# Side-chain swaps in a nanobody against a WYL domain

An arginine sits in a loop of the target, a WYL domain-containing protein from Flavobacteriaceae, offering both a positive charge and a long flank to lean against. The binder is a nanobody (VHH). Computation supplies every structure and outcome here, and none has been tested by experiment.

Target sequence: MYVKAQVKKAIIDKRNIFIKYRKFDGDISERLVSDLDYNNSYTDDGFYNDHIKGFCHLRGEERTFRVSRITSITLL

Starting nanobody: EVQLVESGGGLVQPGGSLRLSCAASGRTSSILGMGWFRQAPGQEREFVALIIWISGSTDYSDSAKGRFTISRDNAKNTVYLQMNSLKPEDTGVYFCAAVTIGPRIERYWGQGTQVTVSS

A model of the two together, with the target as the first chain:
């Protein structure tokens, strides 16, 4: 709930985020992400299962993130 | 205004090891994280490993996971890449990168250090 609201706020306000992200294998990674938008290619009902995309600075590439796997979020 | 200097590259046989270093200087207090990229001739620069400066959290490319270890020495503003079980496919120029947080996100690159894995 909090994470979903902060993601929406970050996209609307065009803010960068720093997140902790739970990968499929269970490992936690930390990501600095800019240029956020929803990724509608991964659609379901509403934002609660949505995916986002953005530029992941430390990896140097665009990445897609499932919102439900974001375990913490800081708006920058 | 962050300067990065890599060292530790060289020629090594397959199966060997190398340890790369990257010393950061300048306005290092704003560094969020540092990492390593590599570039083989004719290829785009690709991600290898990263470390978040404050937390020590790490992430690796699929090709590096299990063989390479990124670490840091906060007192020296230096990151290291320990590369084990080296393969010819690891050959390339290895670049250190730093990302800073301030009014905008800035990314800085070192000059690169050559790693050659060959018989």
């Amino acid at each position: 709930m909090y994470v979903k609201a902060q993601v929406k706020k970050a996209i609307i306000d065009k803010r960068n985020i720093f997140i902790k992200y739970r990968k499929f294998d269970g490992d936690i990674s930390e990501r600095l992400v800019s240029d956020l938008d929803y990724n509608n290619s991964y659609t379901d009902d509403g934002f609660y299962n949505d995916h986002i995309k953005g530029f992941c600075h430390l990896r140097g590439e665009e990445r897609t993130f499932r919102v439900s796997r974001i375990t913490s979020i800081t708006l920058l | 205004e962050v300067q990065l200097v890599e060292s530790g590259g060289g020629l090594v046989q397959p199966g060997g090891s190398l340890r790369l270093s990257c010393a950061a200087s300048g306005r290092t207090s704003s560094i969020l994280g540092m990492g390593w990229f590599r570039q083989a001739p004719g290829q785009e620069r690709e991600f290898v490993a990263l470390i978040i400066w404050i937390s020590g959290s790490t992430d690796y490319s699929d090709s590096a996971k299990g063989r390479f270890t990124i670490s840091r020495d906060n007192a020296k503003n230096t990151v290291y890449l320990q590369m084990n079980s080296l393969k010819p496919e690891d050959t390339g120029v290895y670049f250190c990168a730093a990302v800073t947080i301030g009014p905008r996100i800035e990314r800085y690159w070192g000059q690169g250090t050559q790693v050659t894995v060959s018989s």

Numbering is sequential along each chain and follows no antibody scheme. The arginine is target R59, and beside it lie target H57 and L58, with F18, E30 and L32 on nearby strands. Each step makes swaps in the parent, the best nanobody so far, and is judged against it.

## Step 1: S57I+D59Y+I105A

In CDR2, S57 rests against target E30, while D59 forms salt bridges with target K23, R31 and R59. I105 in CDR3 contacts target N16, L32 and H57. The modelled interaction gets much weaker, with no reliable placement for the binder. Losing the negative charge is a plausible cause, but the swaps cannot be separated.

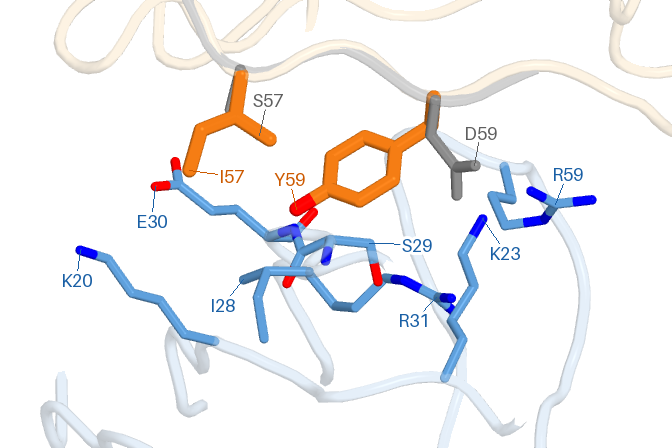
D59Y and S57I overlaid on the parent's pose near target K23, E30, R31 and R59, with old side chains gray, new ones orange and target residues blue. These views use one predicted model apiece and draw its polar contacts as dashes; a bond that most other predictions lack is treated as absent in the text.

## Step 2: L50V+S55H+D59Q+R107L

L50 lies against target L58, S55 hydrogen-bonds to target E30, D59 holds its salt bridges, and R107 leans on target F55. The predicted effect is strongly negative, and the pose becomes uncertain. Glutamine is polar but uncharged, so it cannot replace the salt bridges, though the other swaps may share the blame.

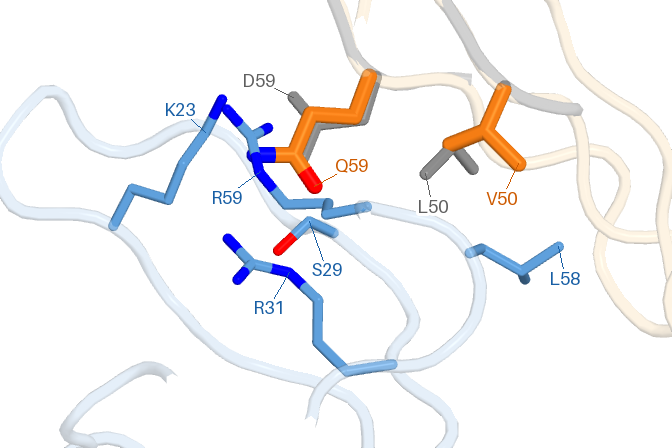
D59Q and L50V overlaid on the parent's pose near target K23, R31, L58 and R59.

## Step 3: W53R

W53 in CDR2 has no lasting contact with the target. The variant outperforms in silico and becomes the parent. The arginine finds no regular partner either, so the contacts leave this gain unexplained.

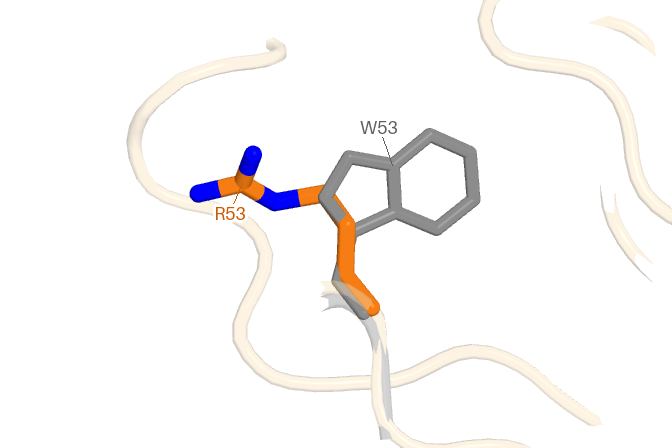
W53R, with no target residue close enough to draw.

## Step 4: I101T

I101 in CDR3 nestles against target L32. This swap is predicted to destabilize the complex. Threonine only grazes that leucine, and binder I105 loses contact with target N16. A smaller, more polar side chain probably buries less hydrophobic surface.

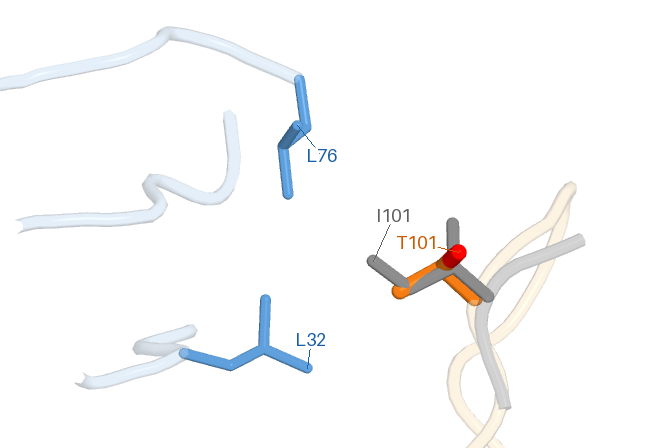
I101T beside target L32 and L76.

## Step 5: S55N

S55 in CDR2 hydrogen-bonds to target E30. By the model, the variant is far less likely to bind, and no trustworthy pose emerges. Asparagine can also donate hydrogen bonds, so the site may need the shorter reach and geometry of a hydroxyl.

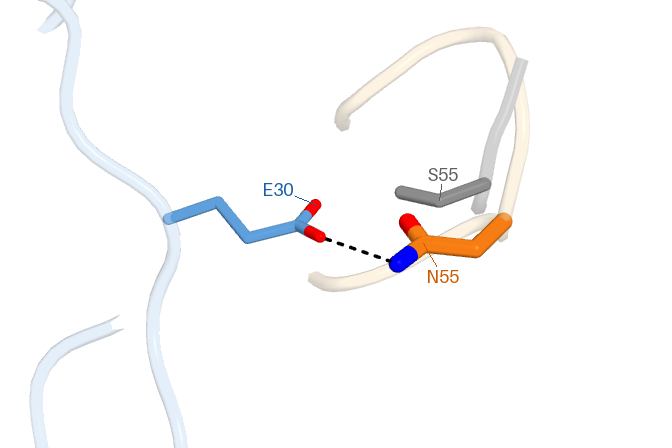
S55N beside target E30.

## Step 6: V99A

V99 in CDR3 fits against target H57 and L58. The predicted effect is large and negative, leaving the binder's position unresolved. Removing valine's methyl groups probably opens a gap against this target loop.

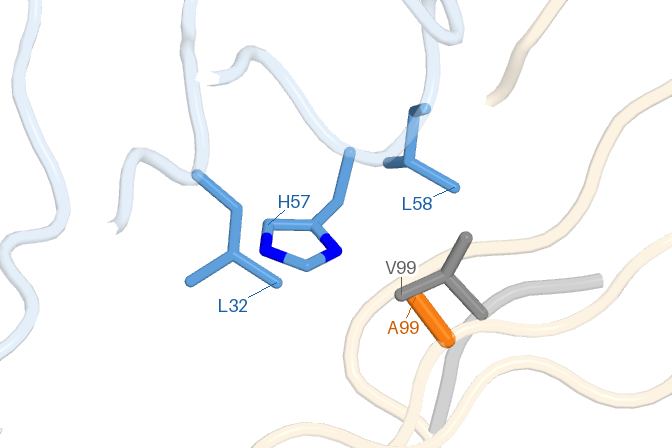
V99A near target L32, H57 and L58.

## Step 7: S55P+I105V+R107Y

S55 bonds to target E30, and I105 contacts target N16, L32 and H57. In this parent, R107 hydrogen-bonds to the backbone of target H57. The variant underperforms badly in silico and yields no dependable pose. Proline removes the hydroxyl at 55, which could suffice given step 5, but the CDR3 swaps may also hurt.

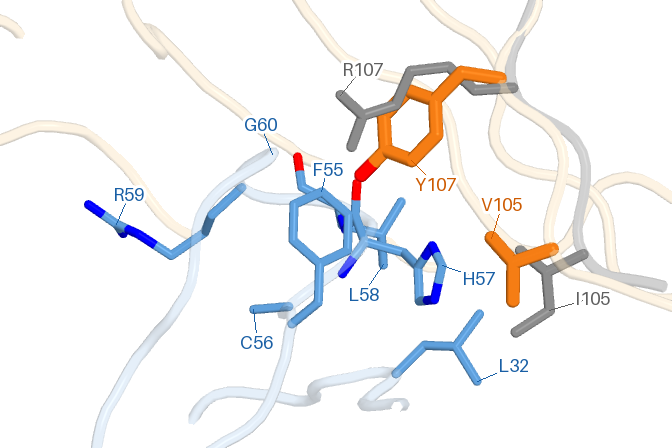
R107Y and I105V overlaid on the parent's pose near target L32, F55 and H57.

## Step 8: L50S+T58D+R107Q

L50 contacts target L58, binder T58 has no regular partner, and R107 bonds to the target H57 backbone. The modelled interaction gets stronger, and all three swaps carry forward.

The new S50, D58 and Q107 only brush target L58, I28 and H57, respectively. However, binder F47 and I52 now meet target L58, and binder Y60 gains a backbone hydrogen bond with target R59. The interface may have settled differently, with no single swap clearly responsible.

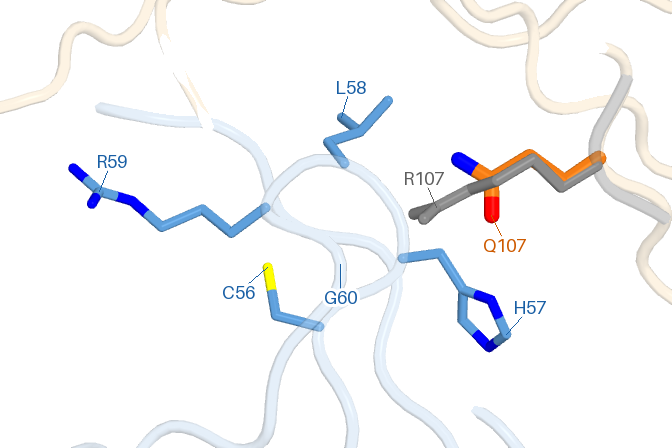
R107Q near target H57, L58 and G60.

## Step 9: S29E+I101R+I105P

S29 in CDR1 makes no persistent contact, I101 meets target L32, and I105 meets target N16, L32 and H57. Together the swaps are predicted to destabilize the complex severely.

Neither E29 nor R101 engages the target, and P105 keeps only L32 and H57. Binder S50 gains contact with target L58, and binder P103 a backbone hydrogen bond with target N16. These apparently fail to offset the lost packing at 101 or possible strain from the new proline.

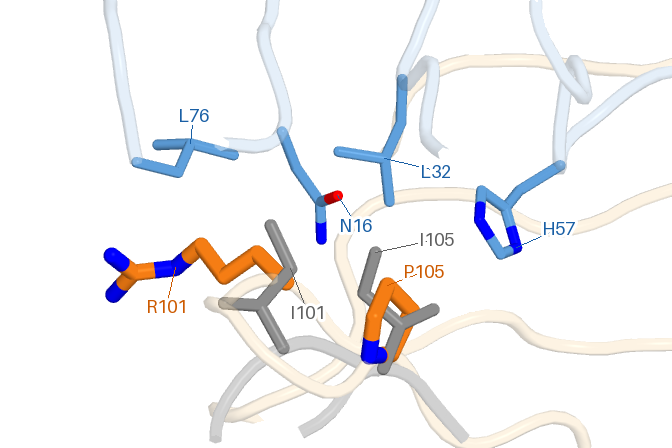
I105P and I101R near target N16, L32, H57 and L76.

## Step 10: G33T+I101P+Q107R

G33 in CDR1 skims target L58, I101 rests on target L32, and Q107 skims target H57. The predicted effect is negative.

R107 recovers its backbone hydrogen bond. Binder T33 and S50 now press against target L58, but V99 loses it, and P101 scarcely reaches target L32. The new contacts may be a poor trade for the old hydrophobic ones.

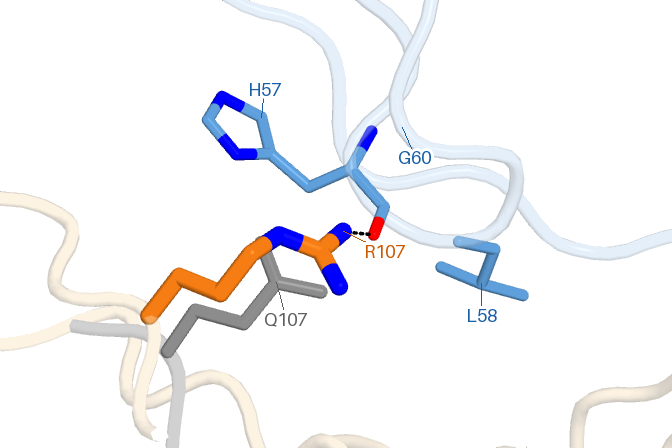
Q107R near target H57, L58 and G60.

## Step 11: I52E

I52 in CDR2 lies against target E30 and L58. The modelled interaction gets far weaker, with no credible pose. Glutamate would put a negative charge beside both another carboxylate and a leucine, probably incurring repulsion and the cost of shedding water.

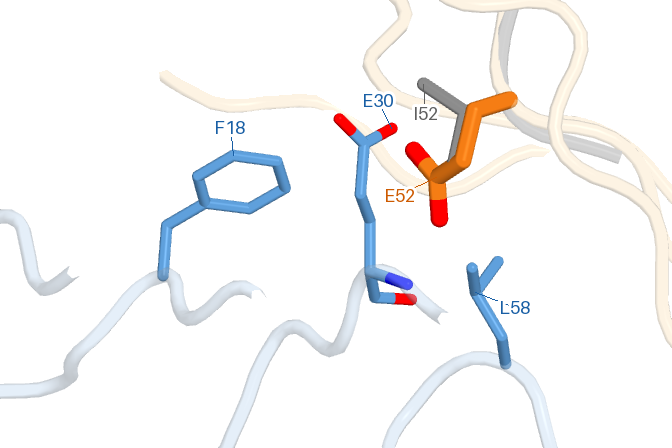
I52E near target F18, E30 and L58.

## Step 12: D59R

Binder D59 pairs with target K23, R31 and R59. The model finds this variant much less likely to bind and cannot place it reliably. Reversing the charge probably turns attraction into repulsion, with added bulk making matters worse.

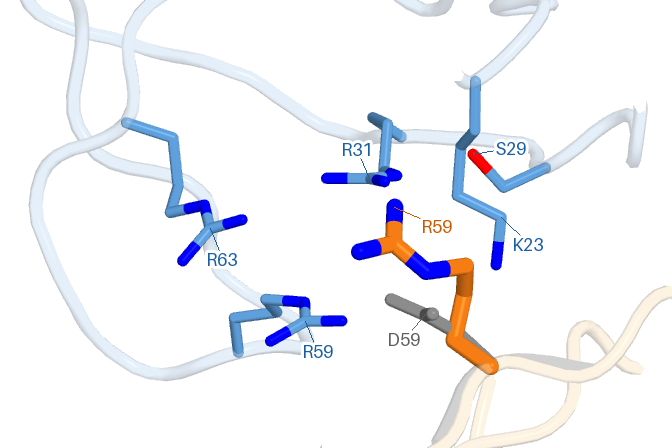
D59R overlaid on the parent's pose near target K23, R31 and R59.

## Step 13: L32F

Binder L32 in CDR1 sits against target F18 and L32. The variant underperforms in silico. Phenylalanine keeps those partners and adds target L58, so the contacts alone do not explain the loss. The ring may be too bulky.

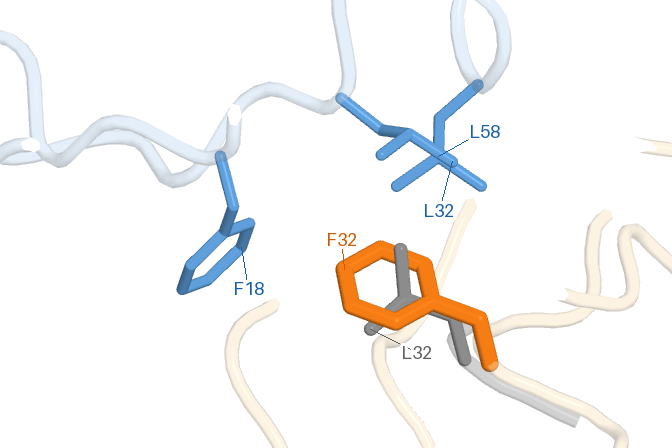
Binder L32F near target F18, L32 and L58.

## Step 14: S50Y

S50 in CDR2 makes only glancing contact with target L58. The swap is predicted to stabilize the complex and is kept. Tyrosine lies against target L58 and R59 and hydrogen-bonds to the backbone of target E30. It seems to fill spare room while reaching a polar partner.

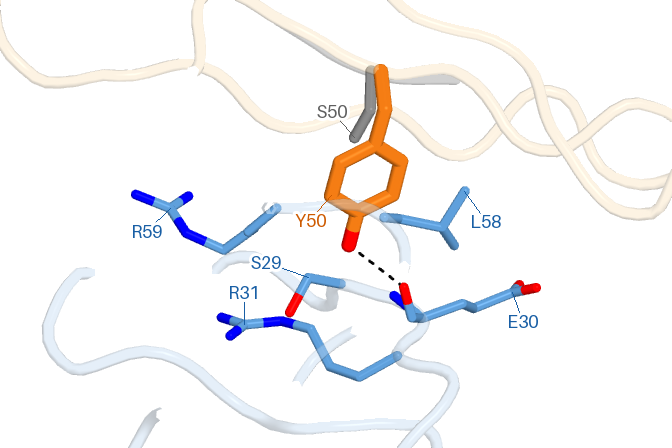
S50Y near target E30, L58 and R59.

## Step 15: L32E+Y50F+D59M+Q107Y

Binder L32 contacts target F18 and L32, and Y50 spans target E30, L58 and R59. D59 holds its salt bridges, while Q107 grazes target H57. The predicted effect is sharply negative, and the binder finds no convincing position. Likely causes include a charge on the hydrophobic patch and the loss of polar bonds at 50 and 59.

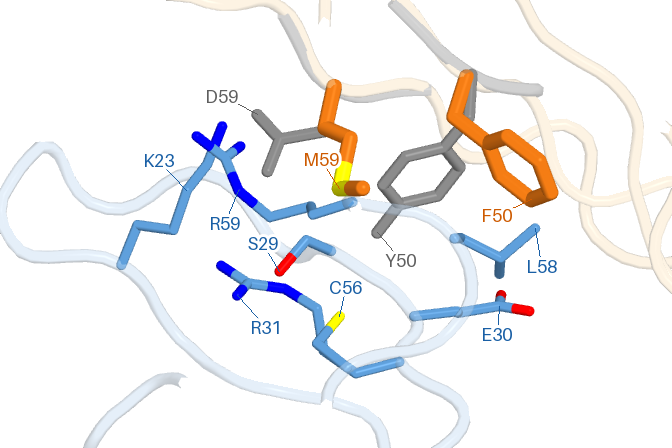
D59M and Y50F overlaid on the parent's pose near target K23, E30, R31 and R59.

## Step 16: L32V+S55T+I101Y+Q107R

Binder L32 meets target F18 and L32, S55 bonds to target E30, I101 rests on target L32, and Q107 grazes target H57. This combination is more likely to bind, by the model, and becomes the parent.

V32 only brushes target F18, L32 and L58, while binder I52 gains contact with F18. T55 keeps the hydrogen bond to target E30 and adds packing there. Y101 reaches target L76, and R107 bonds to the target H57 backbone again. These gains plausibly outweigh the looser fit at 32, but none is tested alone.

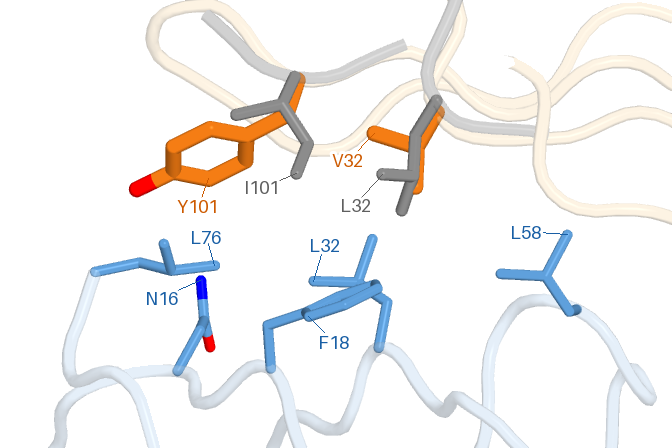
L32V and I101Y near target F18, L32, L58 and L76.

## Step 17: M34V+Y50M+I52L+S57Y

M34 in CDR1 skims target L58, and Y50 engages target E30, L58 and R59. I52 contacts target F18, E30 and L58, and S57 rests on E30. The modelled interaction gets much weaker.

V34 and L52 keep the same partners and Y57 adds target S29, but M50 retains only target L58. Salt bridges from binder D59 to target R31 and from binder K65 to target D25 also disappear. The lost polar bonds probably outweigh the added packing.

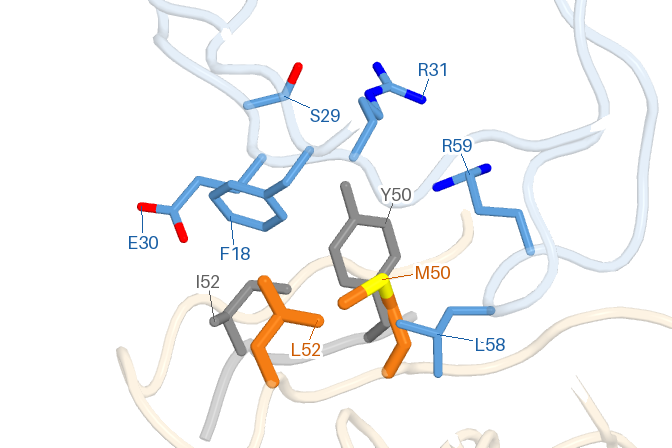
I52L and Y50M near target F18, E30, L58 and R59.

## Step 18: G33D+D59S+Y101L

G33 lies just within reach of target L58, D59 pairs with the target's basic cluster, and Y101 leans on target L76. The variant underperforms heavily in silico, its pose left in doubt. Losing D59 is again a suspect, as is placing aspartate beside a leucine.

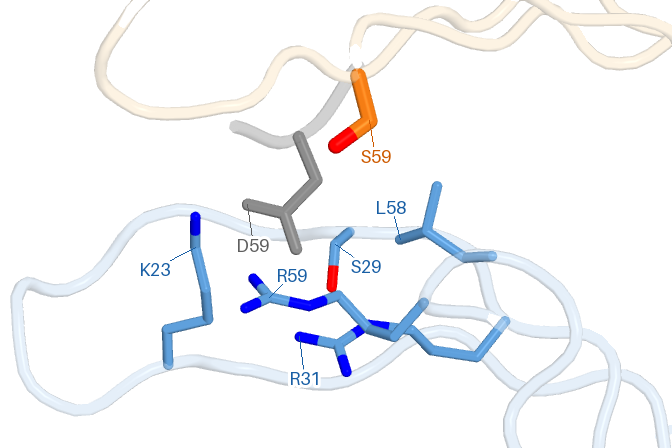
D59S overlaid on the parent's pose near target K23, R31 and R59.

## Step 19: Y50F

Y50 lies against target L58 and R59 and bonds to the target E30 backbone. The swap is predicted to destabilize the complex. Phenylalanine preserves the packing but loses the hydrogen bond, suggesting that the hydroxyl itself contributes.

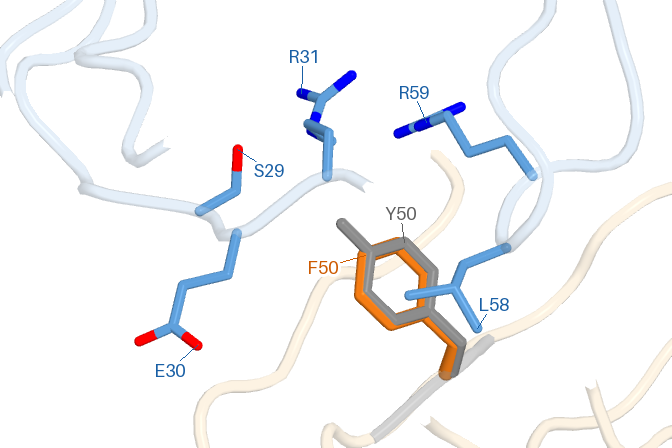
Y50F near target E30, L58 and R59.

## The final design

The best design comes from step 16 and carries L32V+L50Y+W53R+S55T+T58D+I101Y relative to the start. It far outperforms the starting nanobody in silico, and its interface is predicted with confidence.

Final nanobody: EVQLVESGGGLVQPGGSLRLSCAASGRTSSIVGMGWFRQAPGQEREFVAYIIRITGSDDYSDSAKGRFTISRDNAKNTVYLQMNSLKPEDTGVYFCAAVTYGPRIERYWGQGTQVTVSS

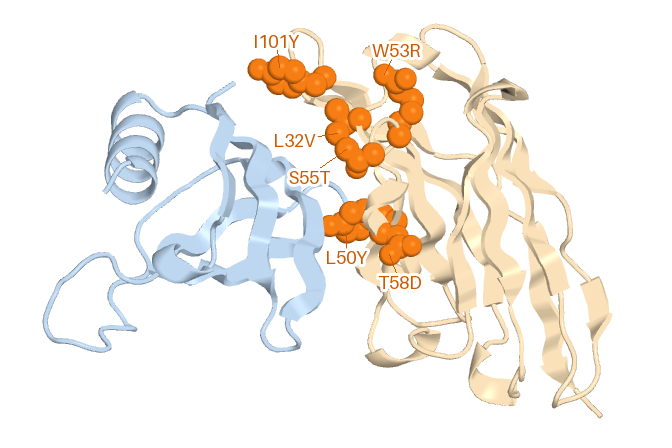
The final complex, with the target pale blue, the binder pale orange and side chains that differ from the start as orange spheres.

## What this target wants

The predictions favor aspartate at binder 59, facing target K23, R31 and R59. Every variant that replaces it fares far worse, although only the charge reversal is tested alone. They also favor tyrosine at 50, with its ring against target L58 and R59 and its hydroxyl at the E30 backbone, and a small hydroxyl side chain at 55 for target E30.

Hydrophobic side chains complete the modelled interface: binder I52 against target F18 and L58, V99 against H57 and L58, I105 against L32 and H57, and framework F37 and F47 against R59. Binder Y101 and R107 fit well but arrive together with other swaps, while the benefit of R53 remains unexplained.

The predictions argue against a negative charge at 52, alanine at 99, asparagine at 55, threonine at 101 and phenylalanine at 32 or 50.